The target is a dehydratase from Jiangella: MTRSAPAPALVPGDLVAGDEYRLSPADLVRYAGASRDFNPLHWSPRIAAEAGLPGVIAHGTLLLGLVSRLLSRRLGDPARLTELTFRFLRPVVVPEGGVAVALEARVADRQPDSGLALTIVATVAGAGTVGRGRALVRP

The starting binder is a nanobody (VHH) of 116 residues: QLQLVESGGGLVQAGGSMRLSCAASGSISGYFMGWHRQAPGKQRELVAAIVDDSTTYDDSVKGRFTISRDNTKNTVYLQMNSLKVEDTAVYYCARVDRYSGRIDYWGQGTQVTVSS

Here is the predicted structure of the unmutated complex.
Amino acid sequence: MTRSAPAPALVPGDLVAGDEYRLSPADLVRYAGASRDFNPLHWSPRIAAEAGLPGVIAHGTLLLGLVSRLLSRRLGDPARLTELTFRFLRPVVVPEGGVAVALEARVADRQPDSGLALTIVATVAGAGTVGRGRALVRP
Amino acid sequence: QLQLVESGGGLVQAGGSMRLSCAASGSISGYFMGWHRQAPGKQRELVAAIVDDSTTYDDSVKGRFTISRDNTKNTVYLQMNSLKVEDTAVYYCARVDRYSGRIDYWGQGTQVTVSS
Repeated sequence: MTRSAPAPALVPGDLVAGDEYRLSPADLVRYAGASRDFNPLHWSPRIAAEAGLPGVIAHGTLLLGLVSRLLSRRLGDPARLTELTFRFLRPVVVPEGGVAVALEARVADRQPDSGLALTIVATVAGAGTVGRGRALVRP
Repeated sequence: QLQLVESGGGLVQAGGSMRLSCAASGSISGYFMGWHRQAPGKQRELVAAIVDDSTTYDDSVKGRFTISRDNTKNTVYLQMNSLKVEDTAVYYCARVDRYSGRIDYWGQGTQVTVSS
């Protein structure tokens, strides 16, 4: 009589959630209106160029919102997310054709009471890692 | 220096339509232009905004209101359809300064009254 093995527990490095979010300049105008953050780096190509950027850039808080959306969709219950921090490493430039922001949340370590610590990484093709975060998830 | 003059307001029955215009005395090309409204007893709030061809709307007006512009006439429009009593407000046109990110000019406002 053979016993089946239990399903493997999550280990550091395991992907918990991943998705790709496409942003356009119109999305940034929409977010500026919703957030009331009208900083012209997010909507004026002229001001972005004067700042040495090749285009307008996404709001940091918009990127944090995308991370929160990724985790909420995966976890089902947003109350399970007890901590979320995110560090912006470089601007996310949003050209007229748009940009894809890839988000991945991976196990950093297991927490007491079967919770998880997650590392979140945001990447943009051609620019590399644009942000990195940490989340704590209760069971 | 820049003057923004709203027009097109008035009294309208619920379910009706109305088009507001905001004529600017100078160029609006490349600026973040917005329509705001202030209902009785409430704070002024952004209703719709446009930069070039990009638009945004408050959730309460999505699908009913359309912002547009004509750069050759330096004019921003707000087409308001399926009007509700809750849309009653003074509507203001505003421009956001490109450098500070603050509204640098407001129009005088135009009253929109939606009766049941």

The site on the target includes the helical residues Pro25, Ala26, Val29, Arg30, Ala32, Gly33, Pro40, Arg46, Ile47 and Glu50, and the loop residues Arg36, Phe38, Asn39, Trp43 and Ser44. Numbering runs sequentially along each chain and follows no antibody scheme. Every structure here is a model, and every effect on binding is computed from such models rather than measured.

## Glutamates in CDR3

In the binder's CDR3, Tyr99 rests on target Ile47, and Gly101 grazes target Phe38 and Pro40. What does Y99E/G101E do?

The pair is computed to be unfavorable, and the start remains the running best. No reliable pose emerges. Two carboxylates may be costly beside these nonpolar groups, though their effects cannot be separated.

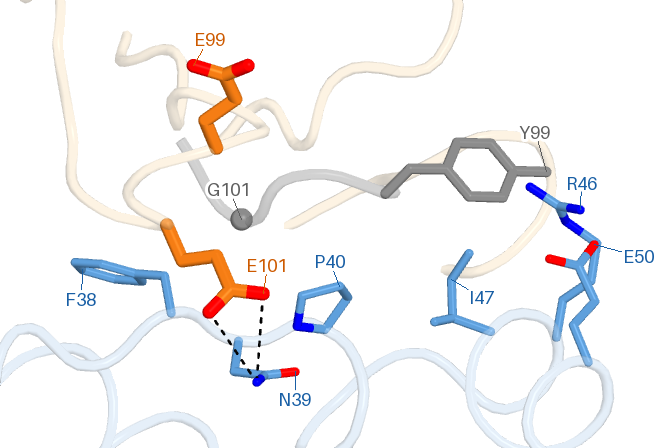
Y99E/G101E near target Phe38, Pro40 and Ile47, with old side chains gray, new ones orange and target residues blue. The close-ups each come from a single predicted structure, whose polar contacts are dashed; the text goes by what most predictions agree on, which may be fewer bonds.

## Glycine at 51

Val51 in CDR2 lies against target Val29 and Trp43. How does V51G fare?

It is computed to be unfavorable. The binder cannot be placed with confidence, perhaps because glycine leaves a gap between two hydrophobic target residues.

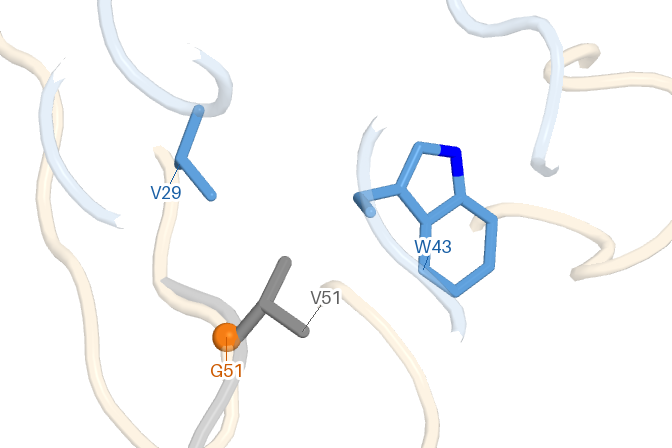
V51G, laid onto the earlier pose, with target Val29 and Trp43.

## Tyrosine at 101

Binder Gly101 only skims target Phe38 and Pro40. What happens with G101Y?

The added ring is computed to be unfavorable, and no dependable pose results. There may be too little room, or the loop may need glycine's backbone freedom.

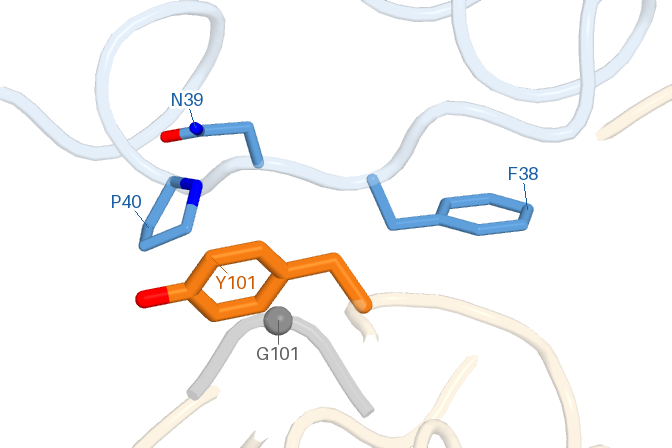
G101Y beside target Phe38, Asn39 and Pro40.

## An exchange at 98 and 99

Binder Arg98 contacts target Trp43, Ile47 and the similarly charged Arg46, while binder Tyr99 meets Ile47. What comes of swapping them with R98Y/Y99R?

The swap is computed to be favorable and becomes the running best. Tyr98 keeps the same partners, and Arg99 brushes target Pro40. Relief of the repulsion with Arg46 is a plausible cause, but neither substitution is tested alone.

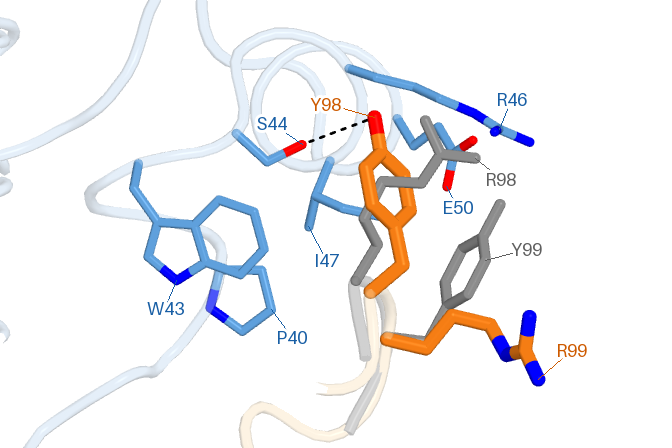
R98Y/Y99R with target Pro40, Trp43, Arg46 and Ile47.

## Alanine at 56

Thr56 in CDR2 sits against target Val29 and Arg30. Which way does T56A move the design?

This substitution is computed to be favorable and is carried forward. Ala56 retains both contacts, although binder Ser54 eases away from target Val29. A methyl group may fit this helix more comfortably than a branched, polar side chain.

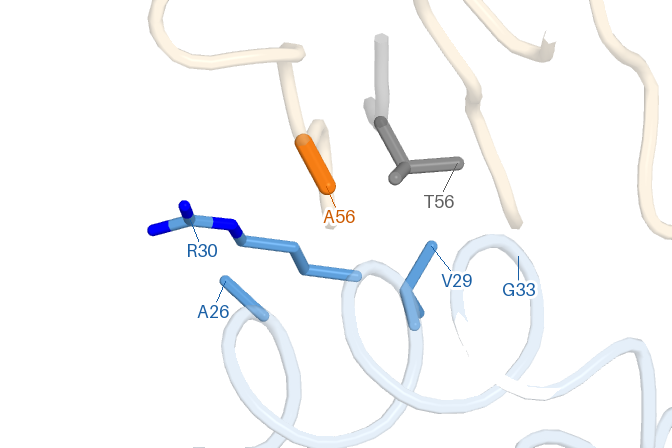
T56A facing target Ala26, Val29, Arg30 and Gly33.

## Isoleucine at 96

Val96 in CDR3 nestles against target Phe38 and Trp43. What does the extra carbon of V96I bring?

It is computed to be strongly unfavorable. Ile96 still touches both rings, but binder Tyr98 loses a hydrogen bond to target Arg46 that it makes in the running best. The added bulk may shift the loop, though the contacts hardly explain so large an effect.

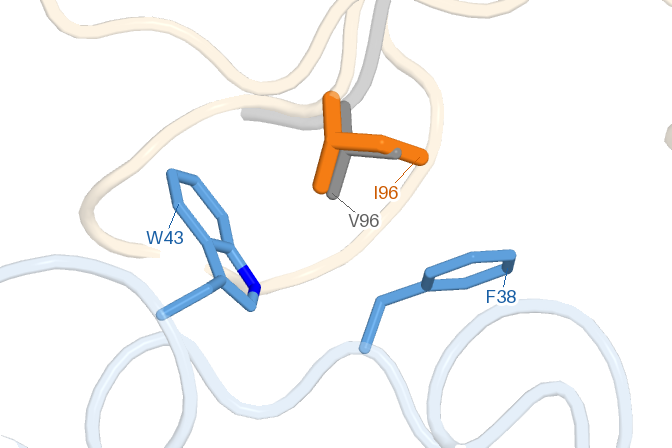
V96I against target Phe38 and Trp43.

## Alanine at 96

And if V96A shortens the same binder valine beside target Phe38 and Trp43?

The smaller residue is also computed to be strongly unfavorable, with no convincing pose. Taken with isoleucine, this suggests a space closely matched to valine.

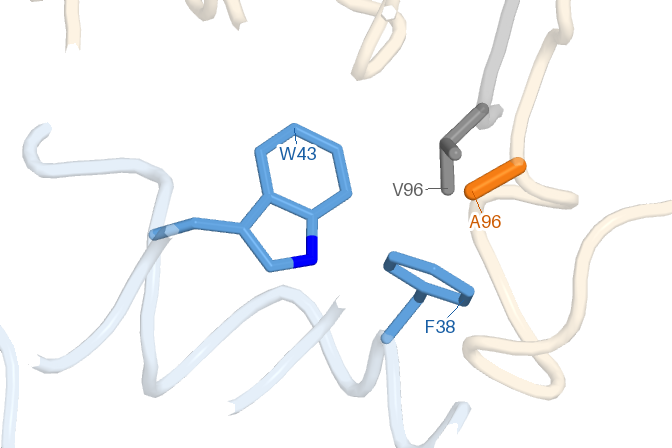
V96A beside target Phe38 and Trp43.

## Glycine at 54

Ser54 in CDR2 now makes only glancing contact with target Pro25, Ala26 and Val29. What follows from S54G?

The variant is computed to be strongly unfavorable, and its placement is uncertain. Such light contacts do not account for this, but glycine may make the CDR2 turn too flexible.

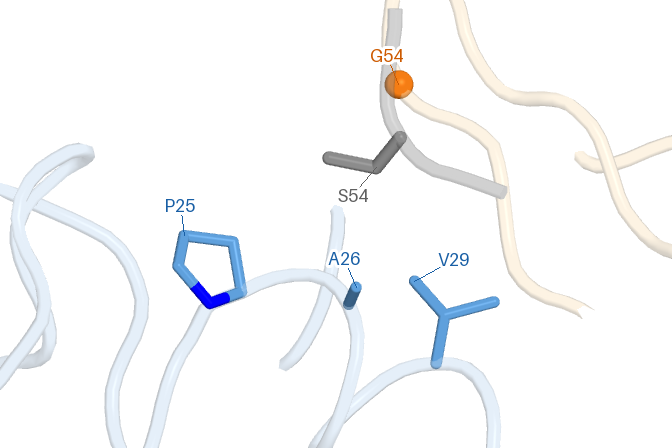
S54G near target Pro25, Ala26 and Val29.

## Asparagine at 56, valine at 98

Binder Ala56 meets target Val29 and Arg30. Binder Tyr98 lies along target Trp43, Arg46 and Ile47, with a hydrogen bond to Arg46. How does A56N/Y98V compare?

Together they are computed to be strongly unfavorable, and no trustworthy pose is found. Asparagine may crowd the helix, or branched valine may distort CDR3, and either could be responsible.

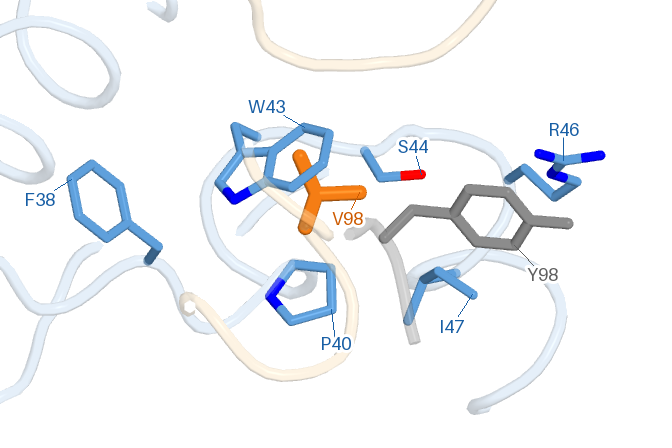
Y98V, laid onto the earlier pose, with target Trp43, Arg46 and Ile47.

## Glycine at 98

Y98G removes the binder ring that contacts target Trp43, Arg46 and Ile47, along with its hydrogen bond. What is the result?

It is computed to be roughly neutral, and the running best keeps Tyr98. Gly98 only grazes target Pro40, Trp43 and Ile47. The ring and its bond therefore seem dispensable, which fits the idea that the earlier swap helps by moving a positive charge.

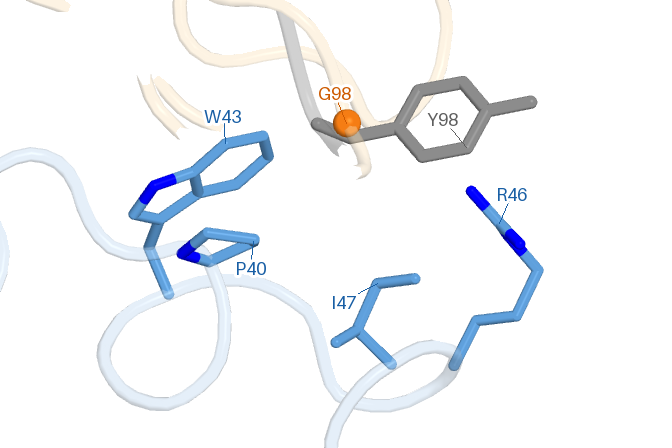
Y98G with target Pro40, Trp43, Arg46 and Ile47.

## Phenylalanine at 51

What if V51F sets a ring where binder Val51 meets target Val29 and Trp43?

The change is computed to be strongly unfavorable and yields no reliable pose. Phenylalanine is hydrophobic like valine, so size and shape are the likely trouble.

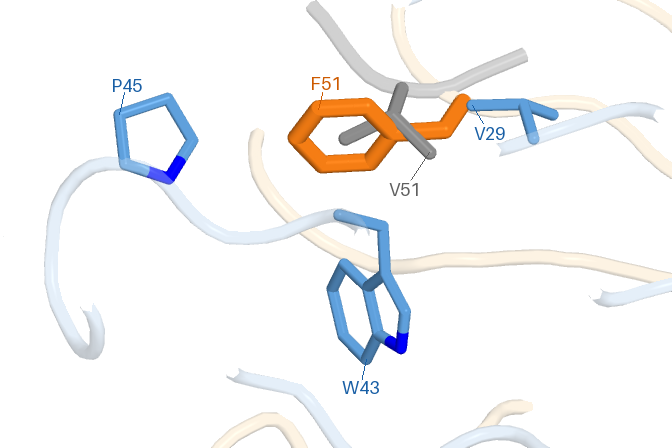
V51F beside target Val29, Trp43 and Pro45.

## Tyrosine at 51, phenylalanine at 97

Binder Val51 touches target Val29 and Trp43, and Asp97 in CDR3 just reaches the same tryptophan. Where does V51Y/D97F land?

This pair is computed to be strongly unfavorable, leaving the pose unresolved. Tyrosine probably overfills position 51 as phenylalanine seems to, while the share of D97F is unknown.

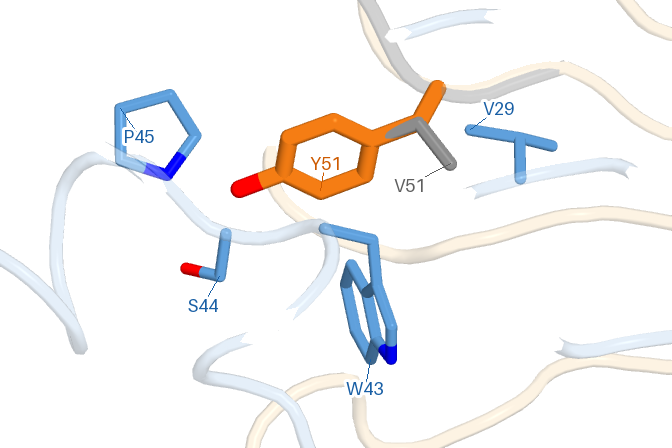
V51Y, laid onto the earlier pose, with target Val29, Trp43, Ser44 and Pro45.

## Isoleucine at 32, alanine at 101

Phe32 in CDR1 contacts target Val29, Ala32, Phe38 and Trp43, and binder Gly101 skims target Phe38, Asn39 and Pro40. What does F32I/G101A do?

The combination is computed to be strongly unfavorable, with no settled placement. Isoleucine may fail to fill the space of a flat ring, but every variant replacing Gly101 so far has lost ground, so alanine may contribute.

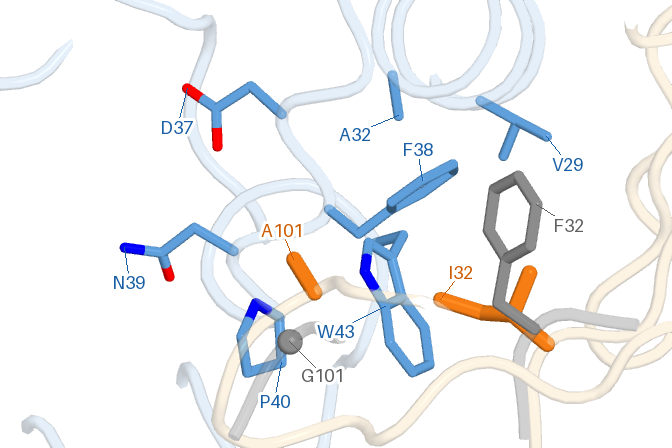
F32I/G101A, laid onto the earlier pose, with target Val29, Phe38, Pro40 and Trp43.

## Isoleucine at 54

Binder Ser54 lightly touches target Pro25, Ala26 and Val29. How does the design respond to S54I?

Isoleucine is computed to be strongly favorable and joins the running best. It packs against target Pro25 and Ala26, probably covering a nonpolar patch of helix that serine is too small and polar to use.

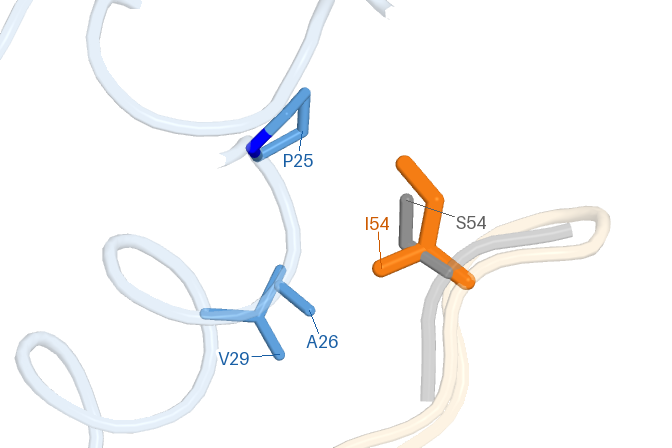
S54I with target Pro25, Ala26 and Val29.

## Isoleucine at 58

Asp58 in CDR2 has marginal contact with target Arg30. What is the effect of D58I?

It is computed to be about neutral and is not kept. Ile58 makes no consistent target contact, and the aspartate's charge apparently adds little.

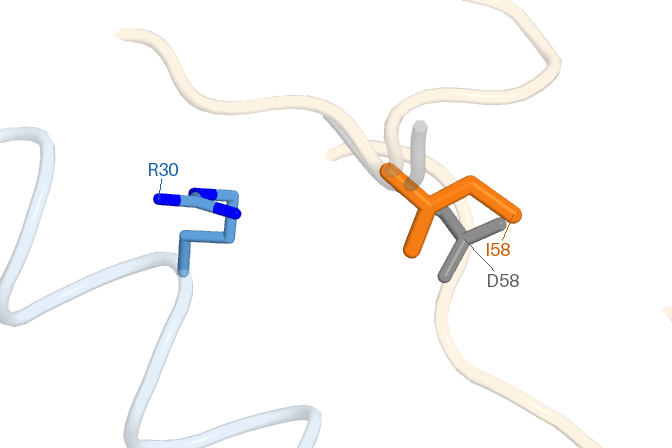
D58I near target Arg30.

## Methionine at 58

What about D58M, which puts a long, flexible chain where binder Asp58 brushes target Arg30?

Again the computed change is negligible, so Asp58 stays. Methionine finds no steady partner either, suggesting that this side chain lies outside the working interface.

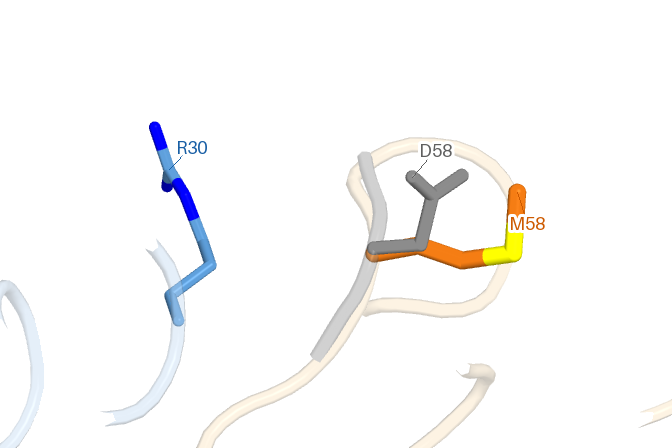
D58M near target Arg30.

## Tyrosine at 32, arginine at 56

Binder Phe32 sits among target Val29, Ala32, Phe38 and Trp43, and binder Ala56 faces target Val29 and Arg30. What happens with F32Y/A56R?

The variant is computed to be strongly unfavorable and has no credible pose. Tyrosine may bury a hydroxyl among nonpolar groups, and arginine may bring bulk and like charge to Arg30. The two possibilities cannot be told apart here.

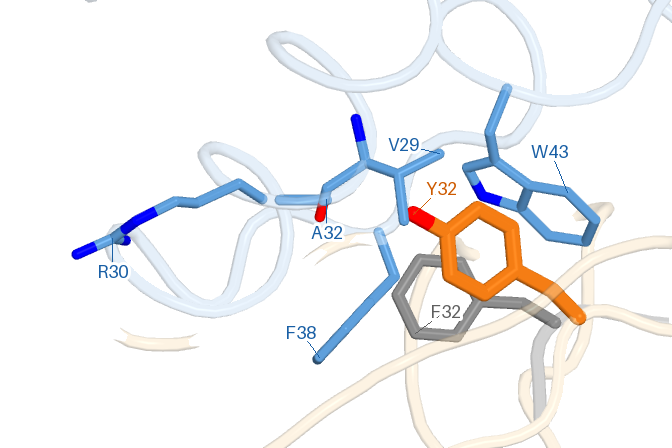
F32Y, laid onto the earlier pose, with target Val29, Ala32, Phe38 and Trp43.

## What the target asks of a binder

The best design overall carries S54I/T56A/R98Y/Y99R, a set computed to be strongly favorable relative to the start: QLQLVESGGGLVQAGGSMRLSCAASGSISGYFMGWHRQAPGKQRELVAAIVDDITAYDDSVKGRFTISRDNTKNTVYLQMNSLKVEDTAVYYCARVDYRSGRIDYWGQGTQVTVSS

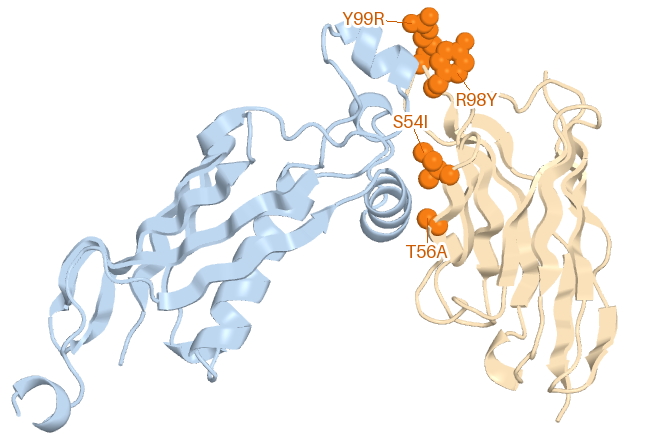
The whole final complex, with the target pale blue, the binder pale orange and side chains that differ from the start as orange spheres.

The final interface is predicted with confidence. Its hydrophobic center is target Val29, Phe38 and Trp43, covered by binder Phe32, Val51, Val96 and Ile103. Around it, target Arg30 forms a salt bridge with binder Asp59 and a backbone hydrogen bond with binder Tyr57. Binder Arg44 makes a backbone hydrogen bond with target Arg36, and binder Leu46 rests on target Gly33. Binder Arg99 now touches target Ile47 and pairs with target Glu50, although it lies near the like charge of target Arg46.

The predictions favor a close nonpolar fit at the center, with valine at binder positions 51 and 96, where smaller and larger residues both lose. They also favor keeping Phe32, though that evidence comes only from paired substitutions. Along the target helix they favor hydrophobic isoleucine at binder position 54 and small alanine at 56. In CDR3 they favor glycine at 101 and, less certainly, an uncharged residue at 98 with arginine at 99. Position 58 appears indifferent to the substitutions tried. What they disfavor is a ring at 51 or 101, glycine at 51 or 54, and probably a larger polar or charged side chain at 56.